Mutations in a minibinder against a VOC domain-containing protein

The target was a VOC domain-containing protein, possibly a single domain of it, with this sequence: MSEVTPVLAPFHLAFPVHDIAAARAFYGGVLGCPEGRSAPDWVDFNFYGHQIVAHLAPEEVGHRKTSAVDGDAVPVRHFGVVLSMPEWEAAADKLRAAGIDFIIEPHIRFKGEVGEQATMFFLDPSGNAMEIKAFADMASLFAK

The starting design was a 68-residue minibinder: QPVTPEALAVARVFLDMARALRRRAKRLGLYTPAKRRRLRRNNRRRERFLAENYGMSPAQYEAWARQQ

Computed backbone of the complex, before any changes:
């Protein structure tokens, strides 16, 4: 009898950056994401098991608009990952130690409720909005 | 001590992000005294990070940043 834990297929995301060296310093140096393949105008990273690819495209970086949800201070377009609570806490500690300026400080939402979740929201060096989340109970990820 | 290219790359990241976040806070009307204190605290953390991991002292960082 085979016991196999299903493995979620890795997600792939490409995003623009203004400078490849800055992307390396942030995703590799600050966040600790290992590099994969690269060229002079792109580099990919192992972002918690997913593939994200920084593409040099400075003309696209300056066009990011504040979203229709500015009242919440959260850009509509953002990316990130949902981690286990211990992994999320480790990531928050690392970002705090590096003095990252958060848009939304690491905190717990819906504390004590079904769907209790941790979140934090910040920008990369090119202004790409990122959100890293965790749930107290991962079964709540898709709960209604 | 001489500042390495690696240190400058990280310092550039820190400076650009801090400027972007300050501009966003000002644009949104959220540049309160509490926010300014938090931004200053985070800057001290970044300076400590540079010193501990890259050998760039706070004085070196501040002097460099003023010229950017």
């Amino acid at each position: 009898m085979s016991e196999v834990t299903p493995v979620l297929a890795p997600f792939h995301l490409a995003f623009p950056v203004h400078d490849i060296a800055a992307a390396r310093a942030f995703y590799g140096g600050v966040l600790g994401c290992p590099e994969g393949r690269s060229a002079p105008d792109w580099v990919d990273f192992n972002f918690y098991g997913h593939q994200i690819v920084a593409h040099l495209a400075p003309e696209e970086v300056g066009h990011r608009k504040t979203s229709a949800v500015d009242g919440d201070a959260v850009p509509v377009r953002h990316f990130g990952v949902v981690l286990s609570m211990p992994e999320w806490e480790a990531a928050a500690d690392k970002l705090r130690a590096a003095g990252i300026d958060f848009i939304i400080e690491p905190h717990i939402r819906f504390k004590g409720e079904v769907g209790e979740q941790a979140t934090m929201f910040f920008l990369d060096p090119s202004g790409n909005a990122m959100e890293i989340k965790a749930f107290a109970d991962m079964a709540s990820l898709f709960a209604k | 001590q001489p500042v390495t290219p690696e240190a400058l790359a990280v310092a550039r990241v820190f400076l650009d992000m801090a400027r972007a976040l300050r501009r966003r806070a000002k644009r949104l009307g959220l540049y309160t005294p509490a926010k300014r204190r938090r931004l200053r605290r985070n800057n001290r953390r970044r300076e400590r990070f540079l010193a501990e991991n890259y050998g760039m002292s706070p004085a070196q960082y501040e002097a460099w940043a003023r010229q950017q």

The site on the target included a mostly nonpolar helical surface (A22, A25, F26, G29, V30 and R96 to A98), strand residues L123 and D124, and loop residues G99 to I103, E105 and P125. All structures were modeled, and each outcome is a prediction based on them rather than a measurement.

On the starting binder's first helix, V10 touched target A25, V13 met target A22 and P125, F14 covered target V30 and A98, M17 rested on target P125, and L21 lay against target D101. From the second helix, N42, R45 and R46 faced the target's G99 loop, and F49 sat on target A97 and A98. Every mutation below was in the binder.

Round 1 changed N to S at position 42, which was predicted to strongly destabilize the complex. N42 had touched target G99 and D101 and hydrogen-bonded to the latter. The variant could not be placed reliably on the target. Serine can also donate a hydrogen bond, but may have been too short to reach the loop.

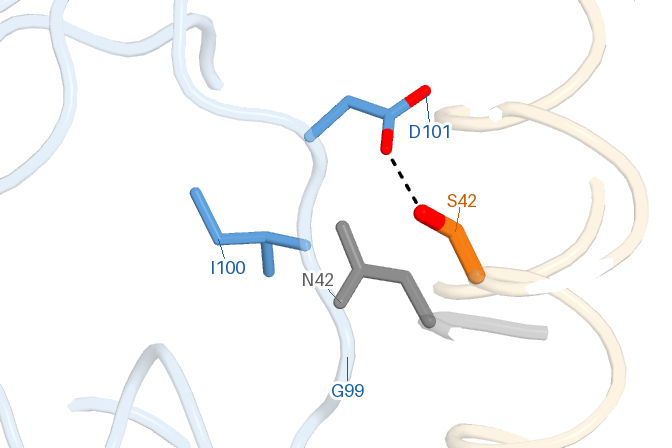
N to S at position 42, with the old side chain gray, the new one orange, and target G99, I100 and D101 blue. Only one of the repeated predictions is pictured each time, with dashes for its possible hydrogen bonds; the text counts only contacts that most of the models share.

In round 2, R to N at position 46 was computed to be highly unfavorable. The arginine had lain along target G99, hydrogen-bonded to its backbone and formed a salt bridge with target D101. Asparagine has neither the length nor the charge, which may be why no dependable binding mode emerged.

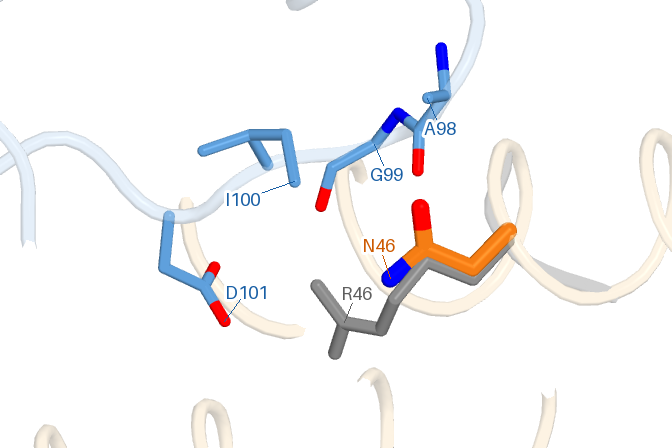
R to N at position 46, overlaid on the earlier design's pose beside target A98 to D101.

Round 3 tried R to K at position 22 and was predicted to be beneficial, making this variant the running best. Neither side chain kept a consistent contact with the target, and both are positively charged, so the contacts did not explain the gain.

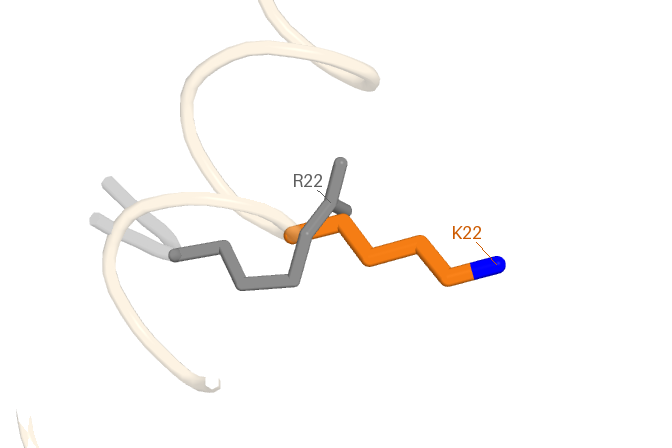
R to K at position 22, with no target residue near enough to be drawn.

M to E at position 17, in round 4, was predicted to be strongly deleterious. Methionine had rested on target P125, whereas glutamate only grazed target I100 and D101. Putting a carboxylate on a nonpolar patch near an aspartate was probably costly. New contacts from binder R38 to target D101 and from binder Y54 to target G29 did not compensate.

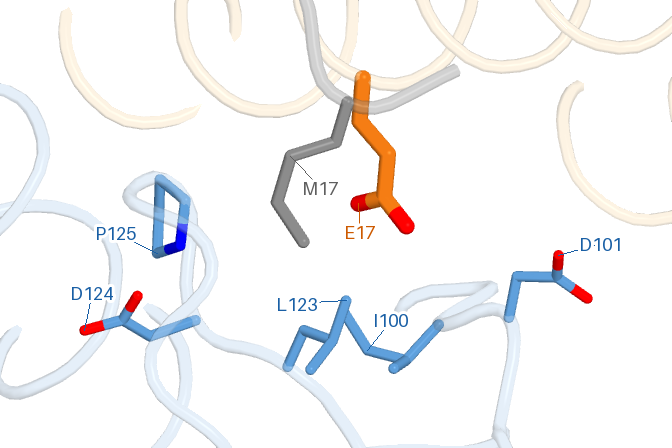
M to E at position 17, near target I100, D101 and P125.

Round 5, V to I at position 13, was predicted to destabilize the complex severely. Valine had fitted among target A22, A25 and P125, and with isoleucine the binder's placement became uncertain. The two differ by just one methylene group, suggesting that this spot had little room to spare.

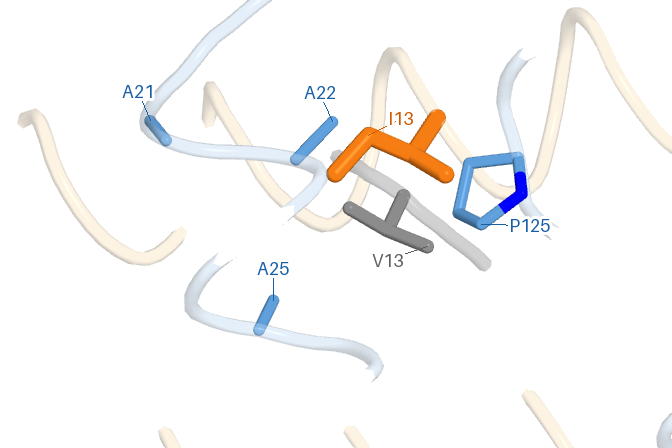
V to I at position 13, among target A21, A22, A25 and P125.

For round 6, M to W at position 17 was computed to be unfavorable. Tryptophan kept the contact with target P125 and added target F26, I100 and D124, while binder F49 reached target V30. Touching more of the target did not make a better design. The rigid ring may have fitted less comfortably than flexible methionine, though it cost less than glutamate.

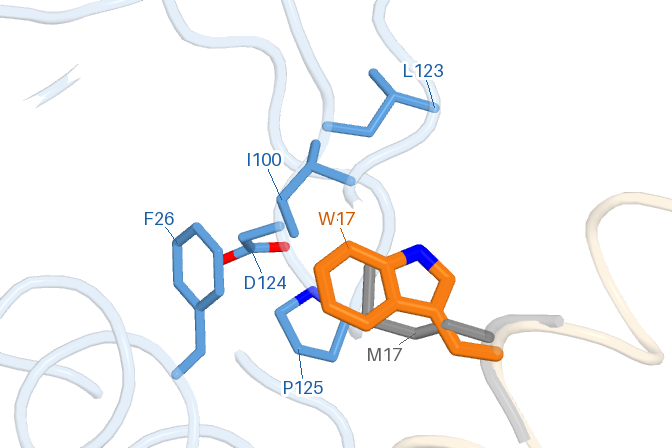
M to W at position 17, with target F26, I100, D124 and P125.

In round 7, F to V at position 49 was predicted to be highly deleterious. The phenyl ring had lain against target A98, and the valine variant gave no trustworthy arrangement of the two proteins. A short, branched side chain probably could not span the same gap, and valine is also less suited to a helix.

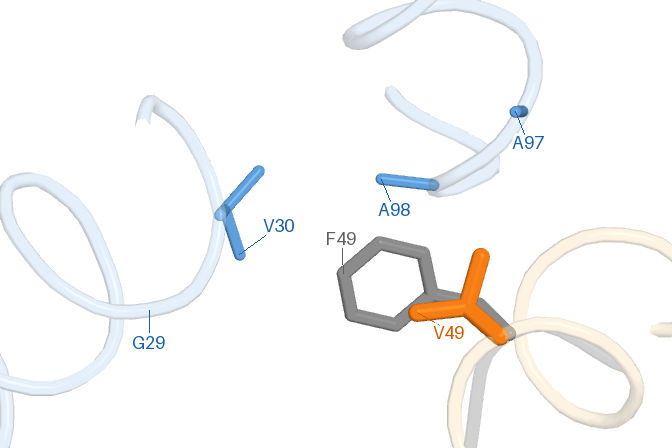
F to V at position 49, overlaid on the earlier design's pose near target V30, A97 and A98.

Round 8 changed N to Y at position 42, a mutation computed to be very unfavorable. Tyrosine touched target G99, as asparagine did in the running best. Elsewhere, binder M17 traded target P125 for I100, and binder Y54 gained a hydrogen bond to the backbone of target G29. The bulky ring may have disturbed the seating of the neighboring helix.

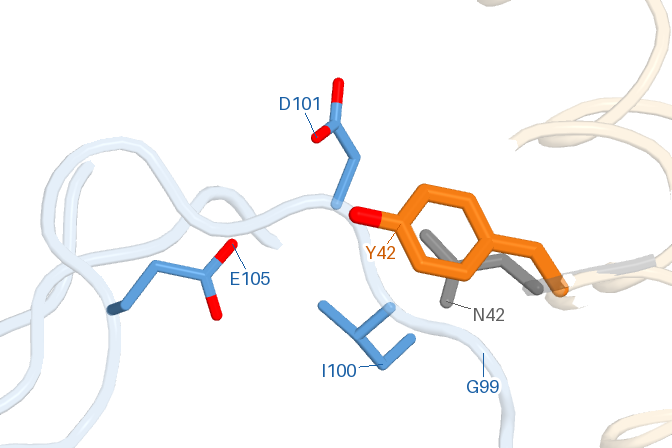
N to Y at position 42, beside target G99, I100, D101 and E105.

With N to V at position 42, round 9 was predicted to greatly destabilize the complex. Asparagine had sat against target G99, but the variant had no well-defined position. Valine is similar in size, so together with serine and tyrosine it suggested that this spot needed both the shape and the polarity of asparagine.

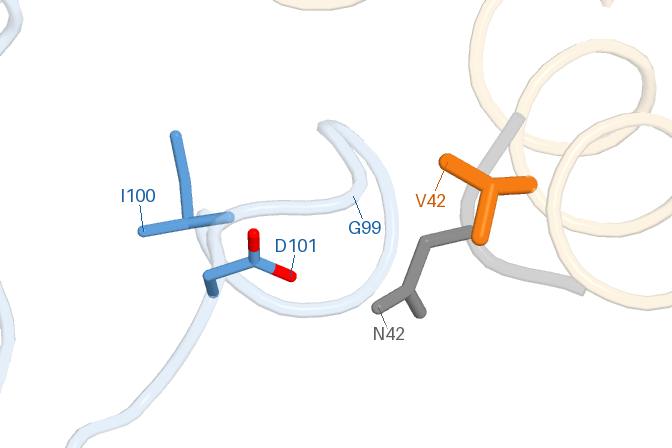
N to V at position 42, facing target G99, I100 and D101.

F to S at position 49 followed in round 10 and was computed to be strongly unfavorable. The ring that met target A98 was gone, and the binder could not be positioned with confidence. A small hydroxyl side chain was presumably a poor cover for this nonpolar surface.

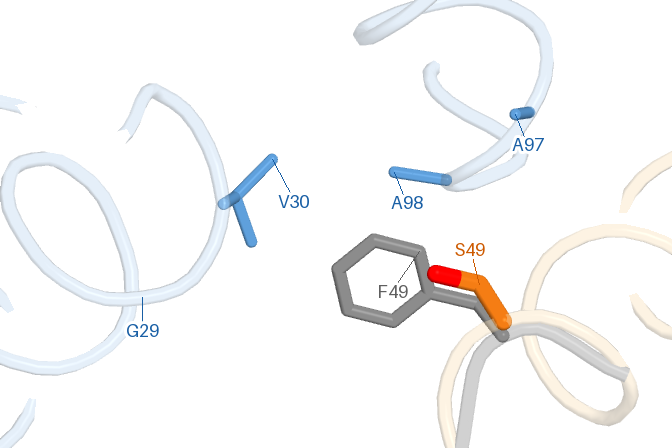
F to S at position 49, overlaid on the earlier design's pose with target G29, V30, A97 and A98.

Round 11 tested F to Q at position 49, which was predicted to be severely deleterious. No reliable model showed what replaced the ring's contact with target A98. Glutamine is longer than valine or serine and sits well in helices, so the likeliest common cause was loss of a large hydrophobic face.

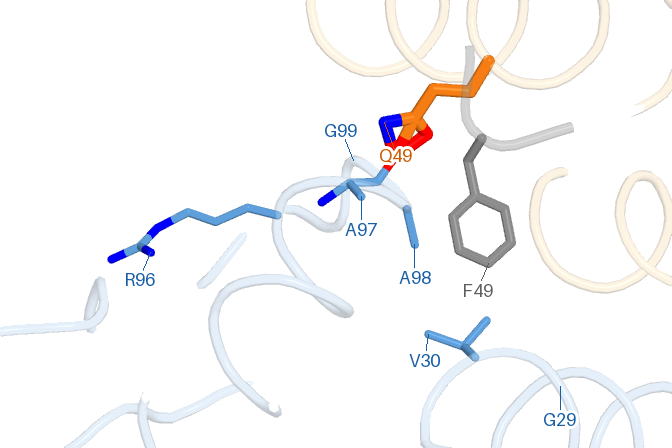
F to Q at position 49, near target V30 and R96 to G99.

In round 12, R to M at position 46 was predicted to destabilize the complex sharply. The bound arrangement was left in doubt. Methionine resembles the aliphatic stem of arginine but is uncharged and cannot donate its hydrogen bond to the backbone of target G99, so length alone appeared insufficient.

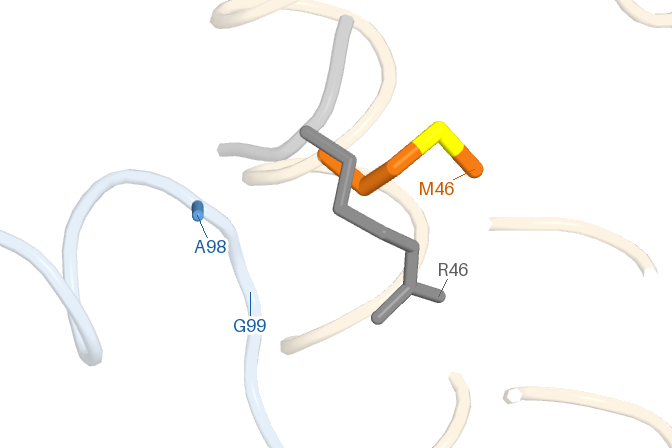
R to M at position 46, beside target A98 and G99.

Round 13 changed L to A at position 21 and was predicted to strongly stabilize the complex. Alanine still touched target D101, and binder Y54 gained a hydrogen bond to the backbone of target G29. Removing hydrophobic bulk beside a charged residue may have let the binder settle more comfortably. A21 joined K22 in the running best.

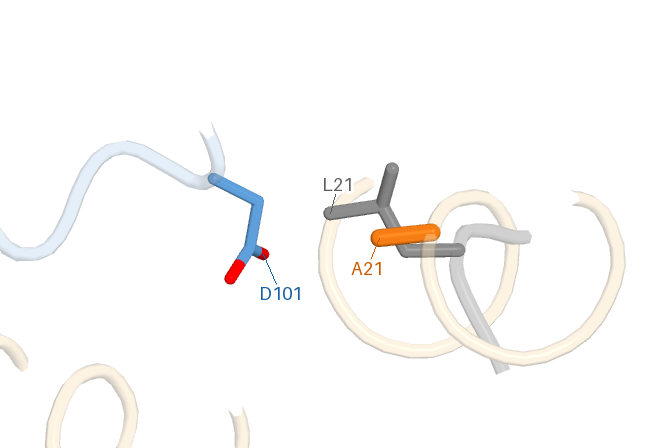
L to A at position 21, next to target D101.

R to Y at position 46, in round 14, was computed to be highly unfavorable. Arginine's hydrogen bond to target G99 and salt bridge with target D101 gave way to a glancing contact with target A98. The binder shifted, separating its V13 from target F26 and its F14 from target V30, and breaking the hydrogen bond from its N42 to target D101. Like asparagine and methionine, tyrosine apparently could not stand in for a long, positive side chain.

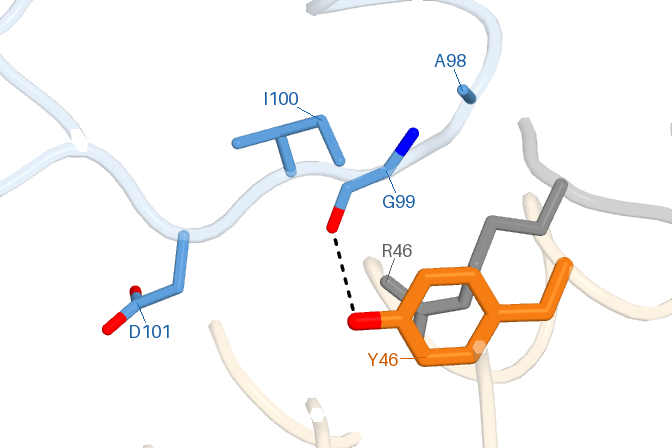
R to Y at position 46, with target A98 to D101.

In round 15, R to W at position 24 was predicted to be strongly deleterious. Neither residue had a lasting contact with the target, but binder Y54 lost its hydrogen bond to target G29. The effect may have been indirect, and the contacts left its size unexplained.

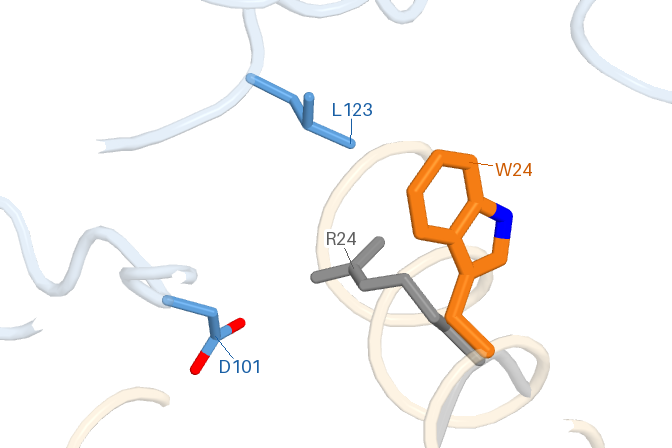
R to W at position 24, with target D101 and L123.

Round 16, Y to W at position 54, was predicted to be neutral, and the running best kept tyrosine. The hydrogen bond to the backbone of target G29 was replaced by packing against the same glycine. With no side chain in the way, that backbone may accept either interaction about equally well.

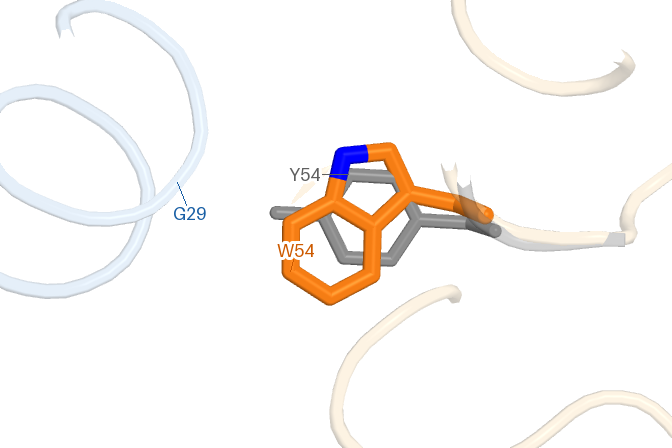
Y to W at position 54, beside target G29.

For round 17, R to W at position 45 was predicted to greatly destabilize the complex. Arginine had only brushed target R96, A97 and G99, yet the tryptophan variant found no convincing placement. A flexible, charged side chain can bend toward solvent, whereas a rigid indole may have crowded the target.

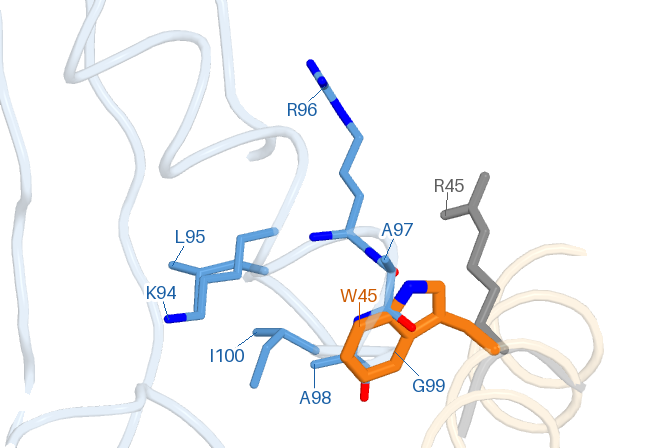
R to W at position 45, overlaid on the earlier design's pose near target R96, A97 and G99.

Round 18 tried F to L at position 14, which was computed to be favorable and was carried forward. Leucine kept the contact with target V30 and added target A98. Binder M17 reached target I100, binder F49 met target A97, and binder K35 formed a salt bridge with target D101. In exchange, binder V13 left target F26, and binder N42 and R46 lost their hydrogen bonds to target D101 and G99, respectively. The smaller side chain may have allowed a closer nonpolar fit that outweighed those losses.

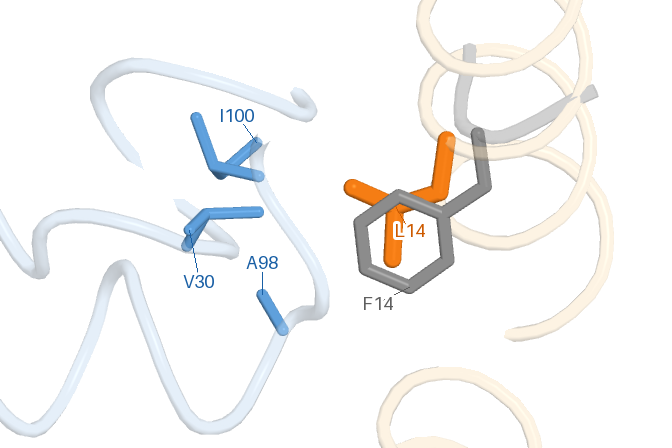
F to L at position 14, among target V30, A98 and I100.

In round 19, L to E at position 39 was predicted to be essentially neutral, so leucine stayed. It had touched target D101, while glutamate made no persistent contact, and binder R45 came to rest on target R96. The new carboxylate may have avoided repulsion by pointing into solvent.

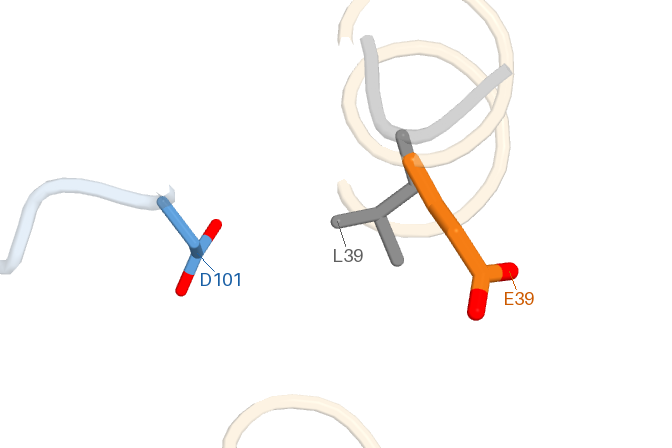
L to E at position 39, with target D101.

The best design overall combined F to L at position 14, L to A at position 21 and R to K at position 22. Together these were predicted to strongly stabilize the complex relative to the start, and the interface was modeled with confidence. Its sequence was: QPVTPEALAVARVLLDMARAAKRRAKRLGLYTPAKRRRLRRNNRRRERFLAENYGMSPAQYEAWARQQ

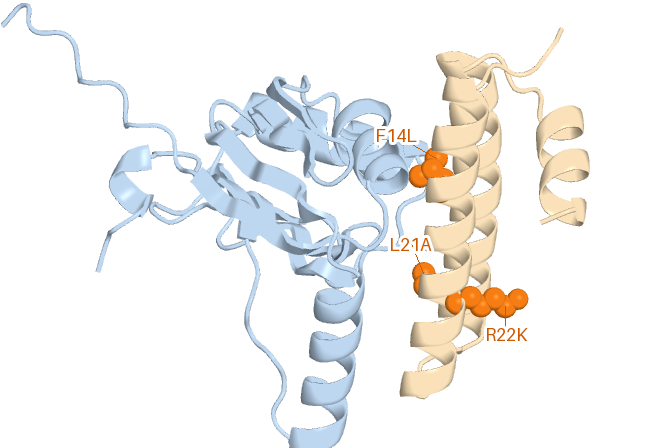
The whole final complex, with the target pale blue, the binder pale orange, and side chains that differ from the start as orange spheres.

For this target, the predictions favored modestly sized nonpolar side chains on the binder's first helix. V13 fitted against target A22, A25 and P125, L14 against target V30 and A98, flexible M17 among target F26, I100, D124 and P125, and small A21 beside target D101. On the second helix they favored aromatic F49 over target A97 and A98, N42 at target G99, and either tyrosine or tryptophan at position 54 by target G29.

Positive side chains appeared to suit the target's acidic loop, where binder K35 and R38 paired with target D101 and E105, although neither was mutated. Arginine was also preferred to every replacement tried at binder positions 24, 45 and 46, even though only R24, against target I103, had a clear contact in the final model. The predictions argued against extra bulk at binder positions 13, 17 and 21, a negative charge at 17, tryptophan at 24 or 45, altered shape or polarity at 42, an uncharged residue at 46, and loss of the ring at 49.